The target was adenylate kinase from Pirellulaceae.

Target sequence: MKIVFIGPPGAGKGTQCQFLAAQFGIPHVGTGEMLRQLQGAPAPMVHSQINRGHFAPDDFVLEMIGARLAEPDCEPGYLLDGFPRTLVQAEAFDRMLEAQSHRLDHVIHLQVEPDELVRRLAQRQVTGERSDDSAEFIRERFVIYADRTRPLLDYYDRQALVRPVDGMGGPKEVFENLLRAIRTGEAHLGSSLSTSLPPSLPDA

Starting antibody Fv, numbered sequentially along each chain: VH: QVQLVQSGAEVKKPGSSVKVSCKASGGSLLDSLVSWVRQAPGQGLEWMGGIFPDYDATNYAQKFQGRVTITADESSAYMELSSLRSEDTAVYYCATGEQNSLSSYSVYWGQGTLVTVSS VL: DIQMTQSPSTLSASVGDRVTITCRASQNIGSVLAWYQQKPGKAPNLLIYKASTLQTGVPSRFSGSGSGTEFTLTISSLQPDDLATYYCQQGTWSWTFGQGTKVEVK

The predicted pose of the binder on its target:
């Protein structure tokens, strides 16, 4: 089962990724963590495999993800967090999957209203040298996120892969909403599908 | 189409710190790789480090590890260099790469910030 | 650590000459190489990326070739406006520059 997880900062994405990874027995692949692990790494081995013919930042991230997903623990599937983030990345990733006769199963869009994001982010201490931590600043950040993400969601929606999930409730309720959205998406696949679905989908 | 505008020239004493800012106009830095490059008078280009702001991930050149801190927000990146020495006198540039699905790759450079370290 | 070595360090040529600058990587870097032009007092300007792809707006007299460890920037017919220092650069997540090649017009 191959899942992309999309949601704004403060939506509870980390918690839900942990729950889904445990539920389906698939690794949580976080792009930010992978980039931080490359700090100080010997450039030759990693970069020679990742950077062949790919110079731009989007292509670099794609090669890094591709190498990670080729590892044995990703064979049953994976949960991608933080990738793809651009239309260029999404298109290139689909081409990589097609070359391997693989496909994404779900693109989760965790939805939280801006007012709720303001409330959650205010509790999480904004650190660093920000000029404005007001509710207005947080709302402006949401607008930037939404505008950047819209082309990505449109691309996947044209493939009927997007699973909108209500993220307004507590973590348990949101997780139940996630499982329901995945089950509904798989029911559409099941009308034309083989028996290759992952085991252990709970009834929600 | 992204323009990078850097903070003004600075004169610093040895042992102090400097923080150079780089502001994007006409765009956001969140989905960009921002690099910092310096050039001492009459010398070549020297990469100092970079940041993927959206991932909150940084990478520093070994030479500067422990003295440089790179941070960013939605529209600005910052480079702070501590324990300044006379050989840190240089022009400091920010640079960012941009690619979209319909156009070529570009690298945009700030105008540069002269930092002079003298007693 | 990847080292980038440019040659020559300084090049003197006449207007109309074919100019060739070489950049050698200490390891195989595939095609992850850029060429920059820098005029005195200005920021660098991207000429070529992915070893051979010409940046939009760059005159067609510039071309790049090579892969692996050896790369070449060629100016097919040197113009007075091409008086500059040229740098190769490798990498994406970390950058390494060559030491530069100063091109002077005779």
């Amino acid at each position: 089962m191959k899942i992309v997880f999309i949601g704004p900062p403060g939506a509870g994405k980390g918690t839900q990724c942990q729950f889904l990874a445990a539920q389906f027995g698939i690794p949580h692949v976080g792009t930010g963590e992978m980039l931080r692990q490359l700090q100080g790494a010997p450039a030759p081995m990693v970069h020679s495999q990742i950077n062949r013919g790919h110079f731009a930042p989007d292509d670099f991230v794609l090669e890094m993800i591709g190498a990670r997903l080729a590892e044995p623990d990703c064979e049953p599937g994976y949960l991608l967090d933080g990738f793809p983030r651009t239309l260029v990345q999404a298109e290139a990733f689909d081409r990589m999957l097609e070359a391997q006769s693989h496909r994404l199963d779900h693109v989760i869009h965790l939805q939280v209203e801006p007012d709720e994001l303001v409330r959650r982010l205010a509790q999480r201490q904004v650190t660093g040298e920000r000029s404005d931590d007001s509710a207005e600043f947080i709302r402006e950040r949401f607008v930037i996120y939404a505008d950047r993400t819209r082309p990505l969601l449109d691309y996947y929606d044209r493939q009927a892969l997007v699973r909108p999930v209500d993220g307004m409730g507590g973590p348990k309720e949101v997780f139940e909403n996630l499982l329901r959205a995945i089950r509904t998406g798989e029911a559409h696949l099941g009308s034309s599908l083989s028996t290759s679905l992952p085991p252990s989908l709970p009834d929600a | 189409q992204v323009q990078l505008v850097q903070s003004g020239a600075e004169v610093k004493k040895p042992g102090s710190s400097v923080k150079v800012s780089c502001k994007a106009s006409g765009g956001s830095l969140l989905d960009s790789l921002v690099s910092w490059v310096r050039q001492a008078p009459g010398q070549g280009l020297e990469w100092m480090g970079g940041i993927f702001p959206d991932y909150d991930a940084t990478n520093y050149a070994q030479k500067f590890q422990g003295r440089v801190t790179i941070t960013a927000d939605e529209s600005s990146a910052y480079m702070e260099l501590s324990s300044l020495r006379s050989e840190d006198t240089a022009v400091y540039y920010c640079a960012t790469g941009e690619q979209n699905s319909l156009s070529s790759y570009s690298v945009y450079w700030g105008q540069g910030t002269l930092v002079t370290v003298s007693s | 650590d990847i080292q980038m070595t440019q040659s020559p360090s300084t090049l003197s040529a006449s207007v109309g000459d074919r100019v060739t600058i070489t950049c050698r990587a200490s390891q195989n870097i595939g095609s992850v190489l850029a060429w920059y032009q820098q005029k005195p007092g200005k920021a660098p300007n991207l000429l070529i990326y992915k070893a051979s792809t010409l940046q939009t707006g760059v005159p067609s007299r510039f071309s790049g070739s090579g892969s692996g460890t050896e790369f070449t920037l060629t100016i097919s017919s040197l113009q007075p406006d091409d008086l500059a220092t040229y740098y190769c650069q490798q990498g994406t997540w970390s950058w390494t520059f060559g030491q530069g090649t100063k091109v002077e017009v005779k």

All structures and effects on binding reported here came from computation, not from experiment.

## Candidate 1: light-chain T92V

The affinity of the light-chain T92V variant was estimated to be higher than that of its parent, the starting design. In CDR-L3, T92 had rested against target F55 and F60 and formed a hydrogen bond to the F55 backbone. V92 gave up that bond but kept both aromatic contacts. Valine has nearly the shape of threonine, with a methyl in place of the hydroxyl, and probably suited these apolar rings better.

Elsewhere, heavy-chain D54 gained a backbone hydrogen bond to target R85, while heavy-chain Y55 reached target V61 and switched its hydrogen bond from target G82 to Q89. This candidate became the parent.

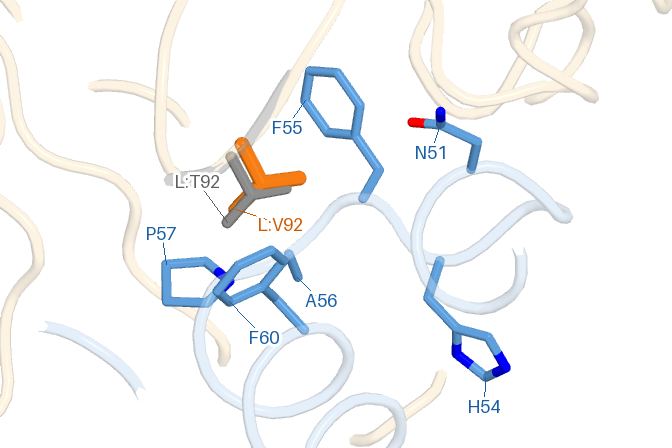
Light-chain T92V beside target F55 and F60, with the old side chain in gray, the new one in orange and target residues in blue. Throughout, dashed lines are the polar contacts of just the one model drawn; the text follows the consensus of the predictions, so the two can differ.

## Candidate 2: heavy-chain Y105W

All told, the heavy-chain Y105W variant was predicted to bind more weakly than the parent. Y105, in CDR-H3, had lain against target F55, A56 and P57. The variant could not be placed reliably on the target, so its contacts were unknown. The larger indole may have fitted poorly where a single ring had sufficed. Y105 was retained.

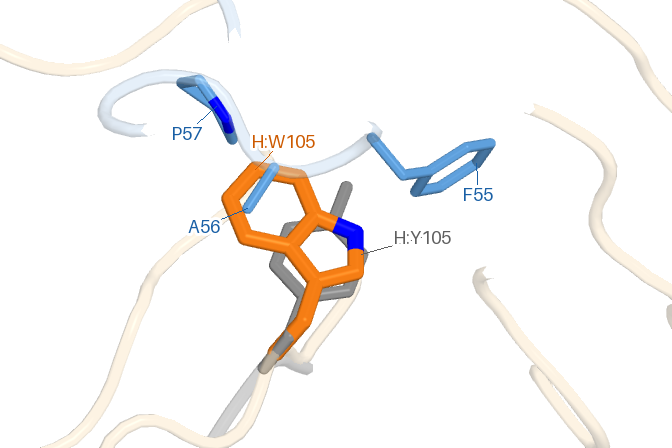
Heavy-chain Y105W near target F55, A56 and P57, with the variant overlaid on the parent's pose.

## Candidate 3: light-chain V32L and V92T

With light-chain V32L and V92T together, the binder ended up with much weaker predicted binding. V32, in CDR-L1, had contacted target N51, G53 and F55, and V92 had contacted target F55 and F60. No dependable binding geometry emerged for the variant.

V92T undid the earlier favorable mutation, but the starting design had formed an interface with threonine there. The longer leucine may therefore have added crowding near target F55, although its effect was not tested alone. Neither mutation was kept.

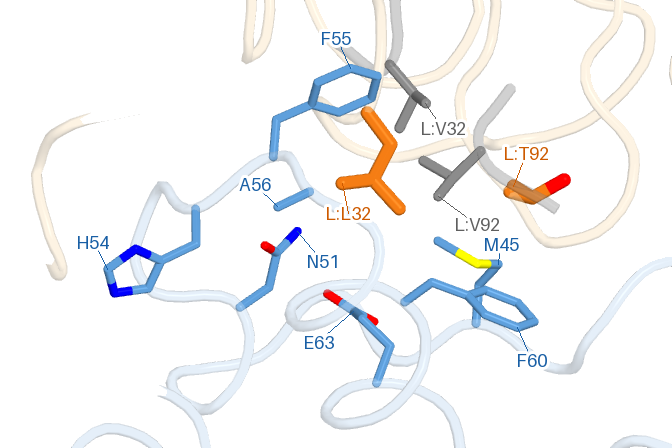
Light-chain V32L and V92T near target N51, H54, F55 and F60.

## Candidate 4: light-chain W93F

Our model estimated that light-chain W93F greatly diminished binding. W93, in CDR-L3, had covered target L35, L38 and F60 and formed a hydrogen bond to the L35 backbone. The variant's position on the target was too uncertain to assign contacts. Phenylalanine offers less surface and lacks the indole NH, so this site plausibly needed the large ring, its hydrogen-bond donor, or both. W93 stayed.

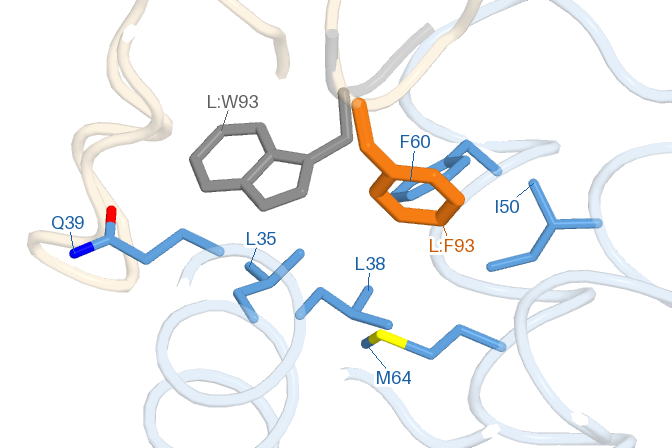
Light-chain W93F near target L35, L38 and F60, with the variant superimposed on the parent's pose.

## Candidate 5: light-chain G30Y

With light-chain G30Y, the predicted grip on the target tightened. G30, in CDR-L1, had only grazed target N51, whereas Y30 lay against target H47 and R52. An aromatic ring can stack with both histidine and arginine, and it probably supplied contact surface that glycine could not.

Light-chain I2 also gained contacts with target A43 and P44. Heavy-chain Y55 returned its hydrogen bond from target Q89 to G82, heavy-chain D56 lost its backbone bond to target R36, and heavy-chain N59 lost contact with target Q39. G30Y joined T92V in the new parent.

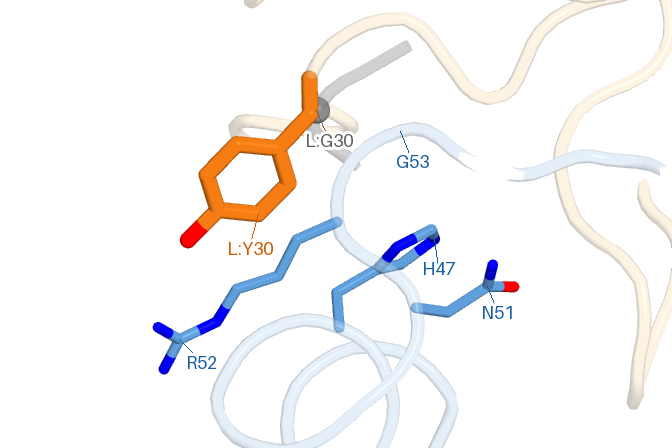
Light-chain G30Y beside target H47, N51, R52 and G53.

## Candidate 6: light-chain S31A

The affinity of the light-chain S31A variant was estimated to be lower than the parent's. S31, in CDR-L1, had made only a marginal contact with target G53, and A31 had no consistent partner. Nearby, light-chain I2, I29 and V32 lost contacts with target P44, H47 and N51, respectively, although the heavy chain gained contacts with target R36, A56 and I144.

The residue's own contacts explained little, but removing the hydroxyl may have altered how the loop sat. The mutation was dropped.

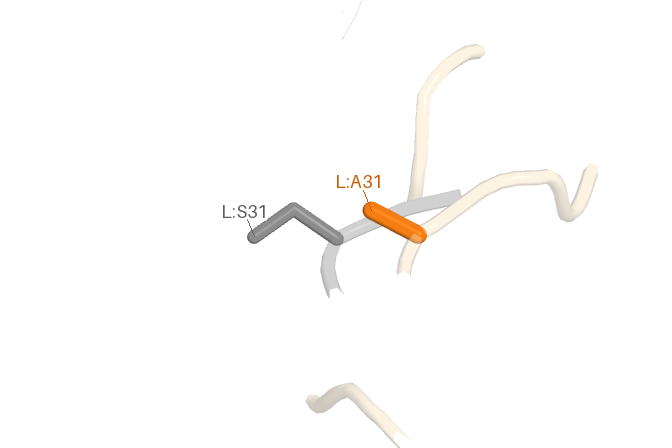
Light-chain S31A, with no target residue near enough to be drawn.

## Candidate 7: heavy-chain A57K

Overall, the heavy-chain A57K variant was predicted to bind far more weakly. A57, in CDR-H2, had sat against target L35 and R36, and the lysine variant yielded no trustworthy complex. A long, positive side chain probably lacked room there and may also have been repelled by the arginine. The parent was unchanged.

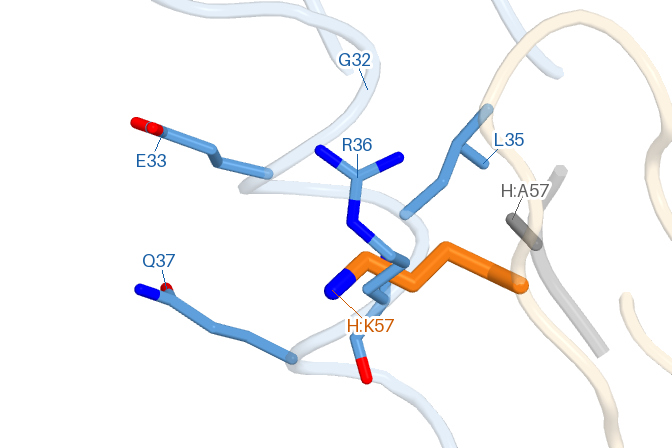
Heavy-chain A57K near target G32, L35 and R36, with the variant overlaid on the parent's pose.

## Candidate 8: light-chain V92P

As for light-chain V92P, the binder ended up much worse in predicted binding. In the parent, V92 touched target N51, F55 and F60 and made a backbone hydrogen bond to N51. P92 kept only the F60 contact. Light-chain V32 also lost target N51, heavy-chain L33 lost target P57, and heavy-chain D54 lost its backbone bond to target R85.

Proline restricts the backbone and has no amide hydrogen, so it may have distorted a loop that accommodated both threonine and valine. V92 was retained.

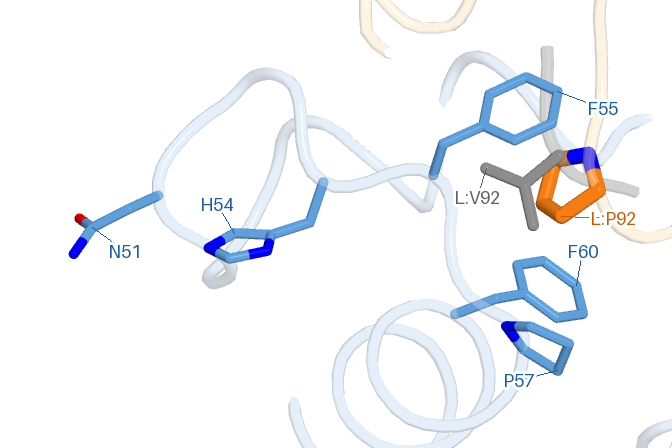
Light-chain V92P near target N51, F55 and F60.

## Candidate 9: heavy-chain D31F and light-chain V32T

Our model estimated that heavy-chain D31F and light-chain V32T together boosted binding. In CDR-H1, D31 had touched target T86 and formed a salt bridge with target R148. F31 instead lay against target R85 and R148, with a backbone hydrogen bond to R85. Contact between the ring and the arginines may have more than repaid the lost charge pair.

Light-chain V32 had contacted target H47, N51, R52, G53 and F55, whereas T32 kept only F55. Elsewhere, heavy-chain L30 moved from target R148 to I144, and heavy-chain D54 lost its R148 salt bridge and its backbone bond to R85. Heavy-chain Q99 gained contact with target A56, and light-chain W93 regained its bond to the target L35 backbone. Neither mutation could be credited alone, and both entered the new parent.

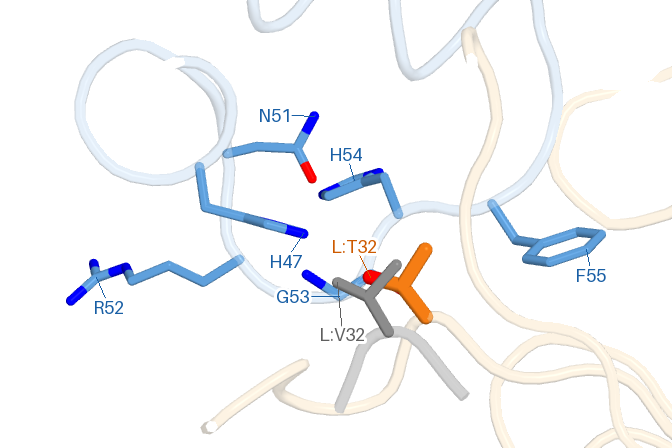
Light-chain V32T near target N51, R52, G53 and F55.

## Candidate 10: heavy-chain A57H and N59S

The modelled grip of the variant carrying heavy-chain A57H and N59S loosened sharply. Within CDR-H2, position 57 exchanged its contact with target L35 for one with Q39. N59 had touched target Q39 and hydrogen-bonded to the G40 backbone, but the shorter serine made no lasting contact.

Heavy-chain F52 lost target L35, and heavy-chain Y55 lost target G32 and its backbone bond to R36. New contacts, including a salt bridge between heavy-chain D56 and target R36, evidently did not compensate. As with lysine, bulk at position 57 may have displaced the loop, though the loss of N59 could also have mattered. Both mutations were discarded.

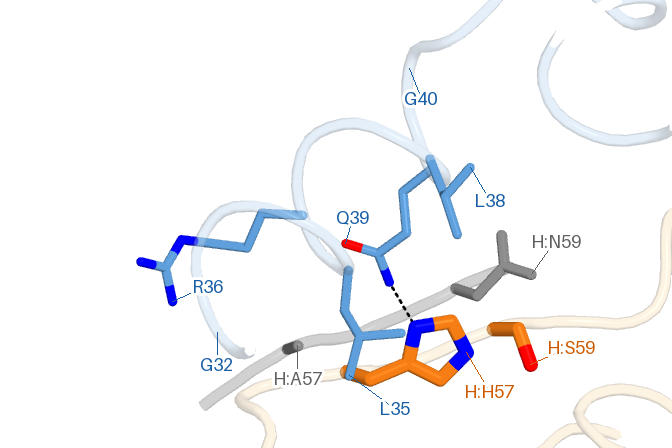
Heavy-chain A57H and N59S near target L35, R36, Q39 and G40.

## Candidate 11: light-chain Y49K and K50W

With light-chain Y49K and K50W, affinity was estimated to be far below the parent's. Framework residue Y49 had rested against target F55, while K49 found no stable partner. K50, in CDR-L2, had only skimmed target G53 and F55, and W50 instead contacted target D58 as the binder shifted position.

Heavy-chain D54 recovered its backbone bond to target R85, but heavy-chain Y105 and light-chain A34 both lost target F55, and heavy-chain Q99 lost target A56. The pair probably disrupted the pocket around F55, and neither mutation was carried forward.

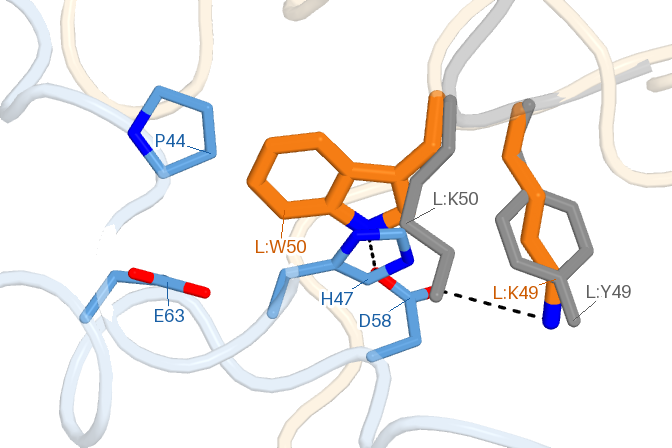
Light-chain Y49K and K50W near target H47, D58 and E63, with the parent overlaid on the variant's pose.

## Candidate 12: light-chain Y30W and S31R

All told, the variant with light-chain Y30W and S31R was predicted to bind about as well as the parent. Y30 had contacted target R52, and W30 contacted target H47 instead. R31, like serine, only brushed target G53. This edge of the interface seemed to accept either aromatic ring and another polar neighbor, although opposing effects could have cancelled. The parent was kept.

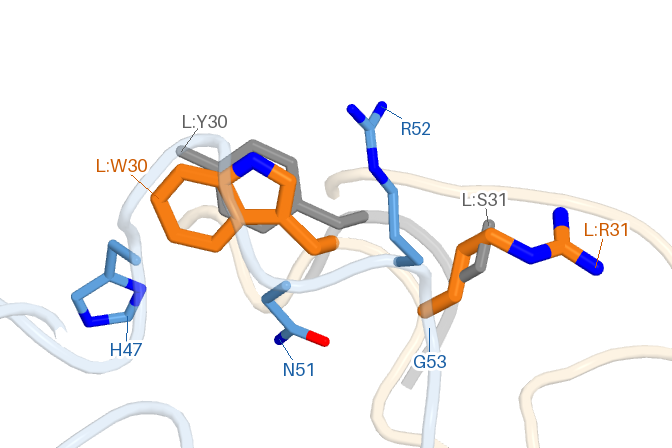
Light-chain Y30W and S31R near target H47, R52 and G53.

## Candidate 13: heavy-chain F31H

Heavy-chain F31H left the binder with much poorer predicted binding. H31 still touched target R148 but lost both the side-chain contact and the backbone hydrogen bond that F31 had made with target R85. Heavy-chain D54 regained a backbone bond to R85, while heavy-chain Y55 lost a contact with target G82.

The smaller, more polar imidazole was apparently less able to span the two arginines. This showed that F31 mattered in the parent, without establishing its share of the gain in candidate 9. F31 stayed.

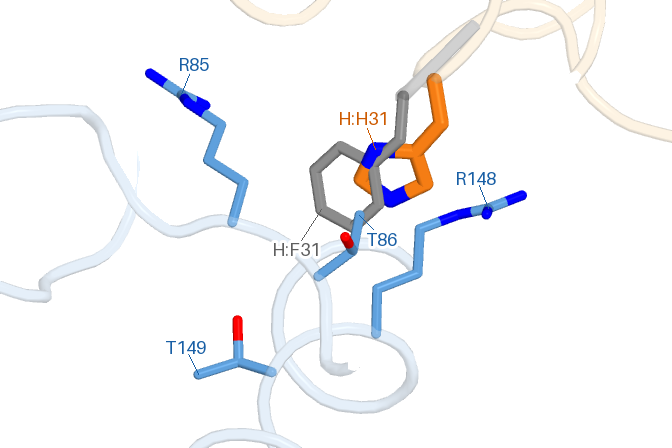
Heavy-chain F31H near target R85, T86 and R148.

## Candidate 14: heavy-chain L33R

Our model estimated that heavy-chain L33R severely diminished binding. L33, in CDR-H1, had rested against target P57, and the variant had no well-defined placement. Arginine probably put too much length and charge into an apolar site shared with heavy-chain F52 and Y105. The mutation was not adopted.

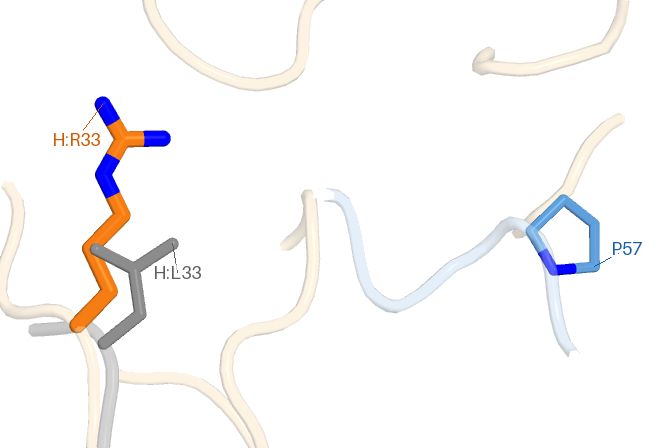
Heavy-chain L33R beside target P57.

## Final design

Candidate 9 was the best overall, carrying heavy-chain D31F and light-chain G30Y, V32T and T92V. It was predicted to bind much more strongly than the starting design, with moderate confidence in the modelled interface.

Final sequence: VH: QVQLVQSGAEVKKPGSSVKVSCKASGGSLLFSLVSWVRQAPGQGLEWMGGIFPDYDATNYAQKFQGRVTITADESSAYMELSSLRSEDTAVYYCATGEQNSLSSYSVYWGQGTLVTVSS VL: DIQMTQSPSTLSASVGDRVTITCRASQNIYSTLAWYQQKPGKAPNLLIYKASTLQTGVPSRFSGSGSGTEFTLTISSLQPDDLATYYCQQGVWSWTFGQGTKVEVK

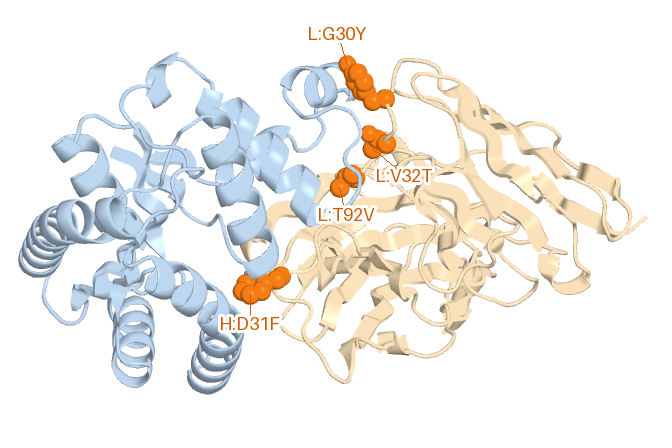
The final complex, with the target in pale blue, the binder in pale orange and the side chains that differ from the start as orange spheres.

## What the predictions favored

The predictions favored close, largely apolar packing around target F55, P57 and F60. Heavy-chain L33 and Y105 and light-chain T32, A34, Y49, Q89 and V92 lined this patch, with valine preferred to threonine or proline at light-chain 92. Light-chain W93 linked target F60 to L35 and L38, and phenylalanine could not replace it.

Along target L35 to G40, the predictions favored a small residue at heavy-chain 57, beside the hydrogen-bonding T58 and N59. Heavy-chain F52, D54 and Y55 also made central contacts, including a D54 salt bridge to target R85, but were never mutated. Aromatic rings suited the target's basic residues: phenylalanine at heavy-chain 31 against R85 and R148, and tyrosine or possibly tryptophan at light-chain 30 near H47 and R52.

The predictions argued against long, positive side chains at heavy-chain 33 and 57, histidine at heavy-chain 31, alanine at light-chain 31 and proline at light-chain 92. They also disfavored enlarging heavy-chain Y105 or otherwise disturbing the pocket around target F55.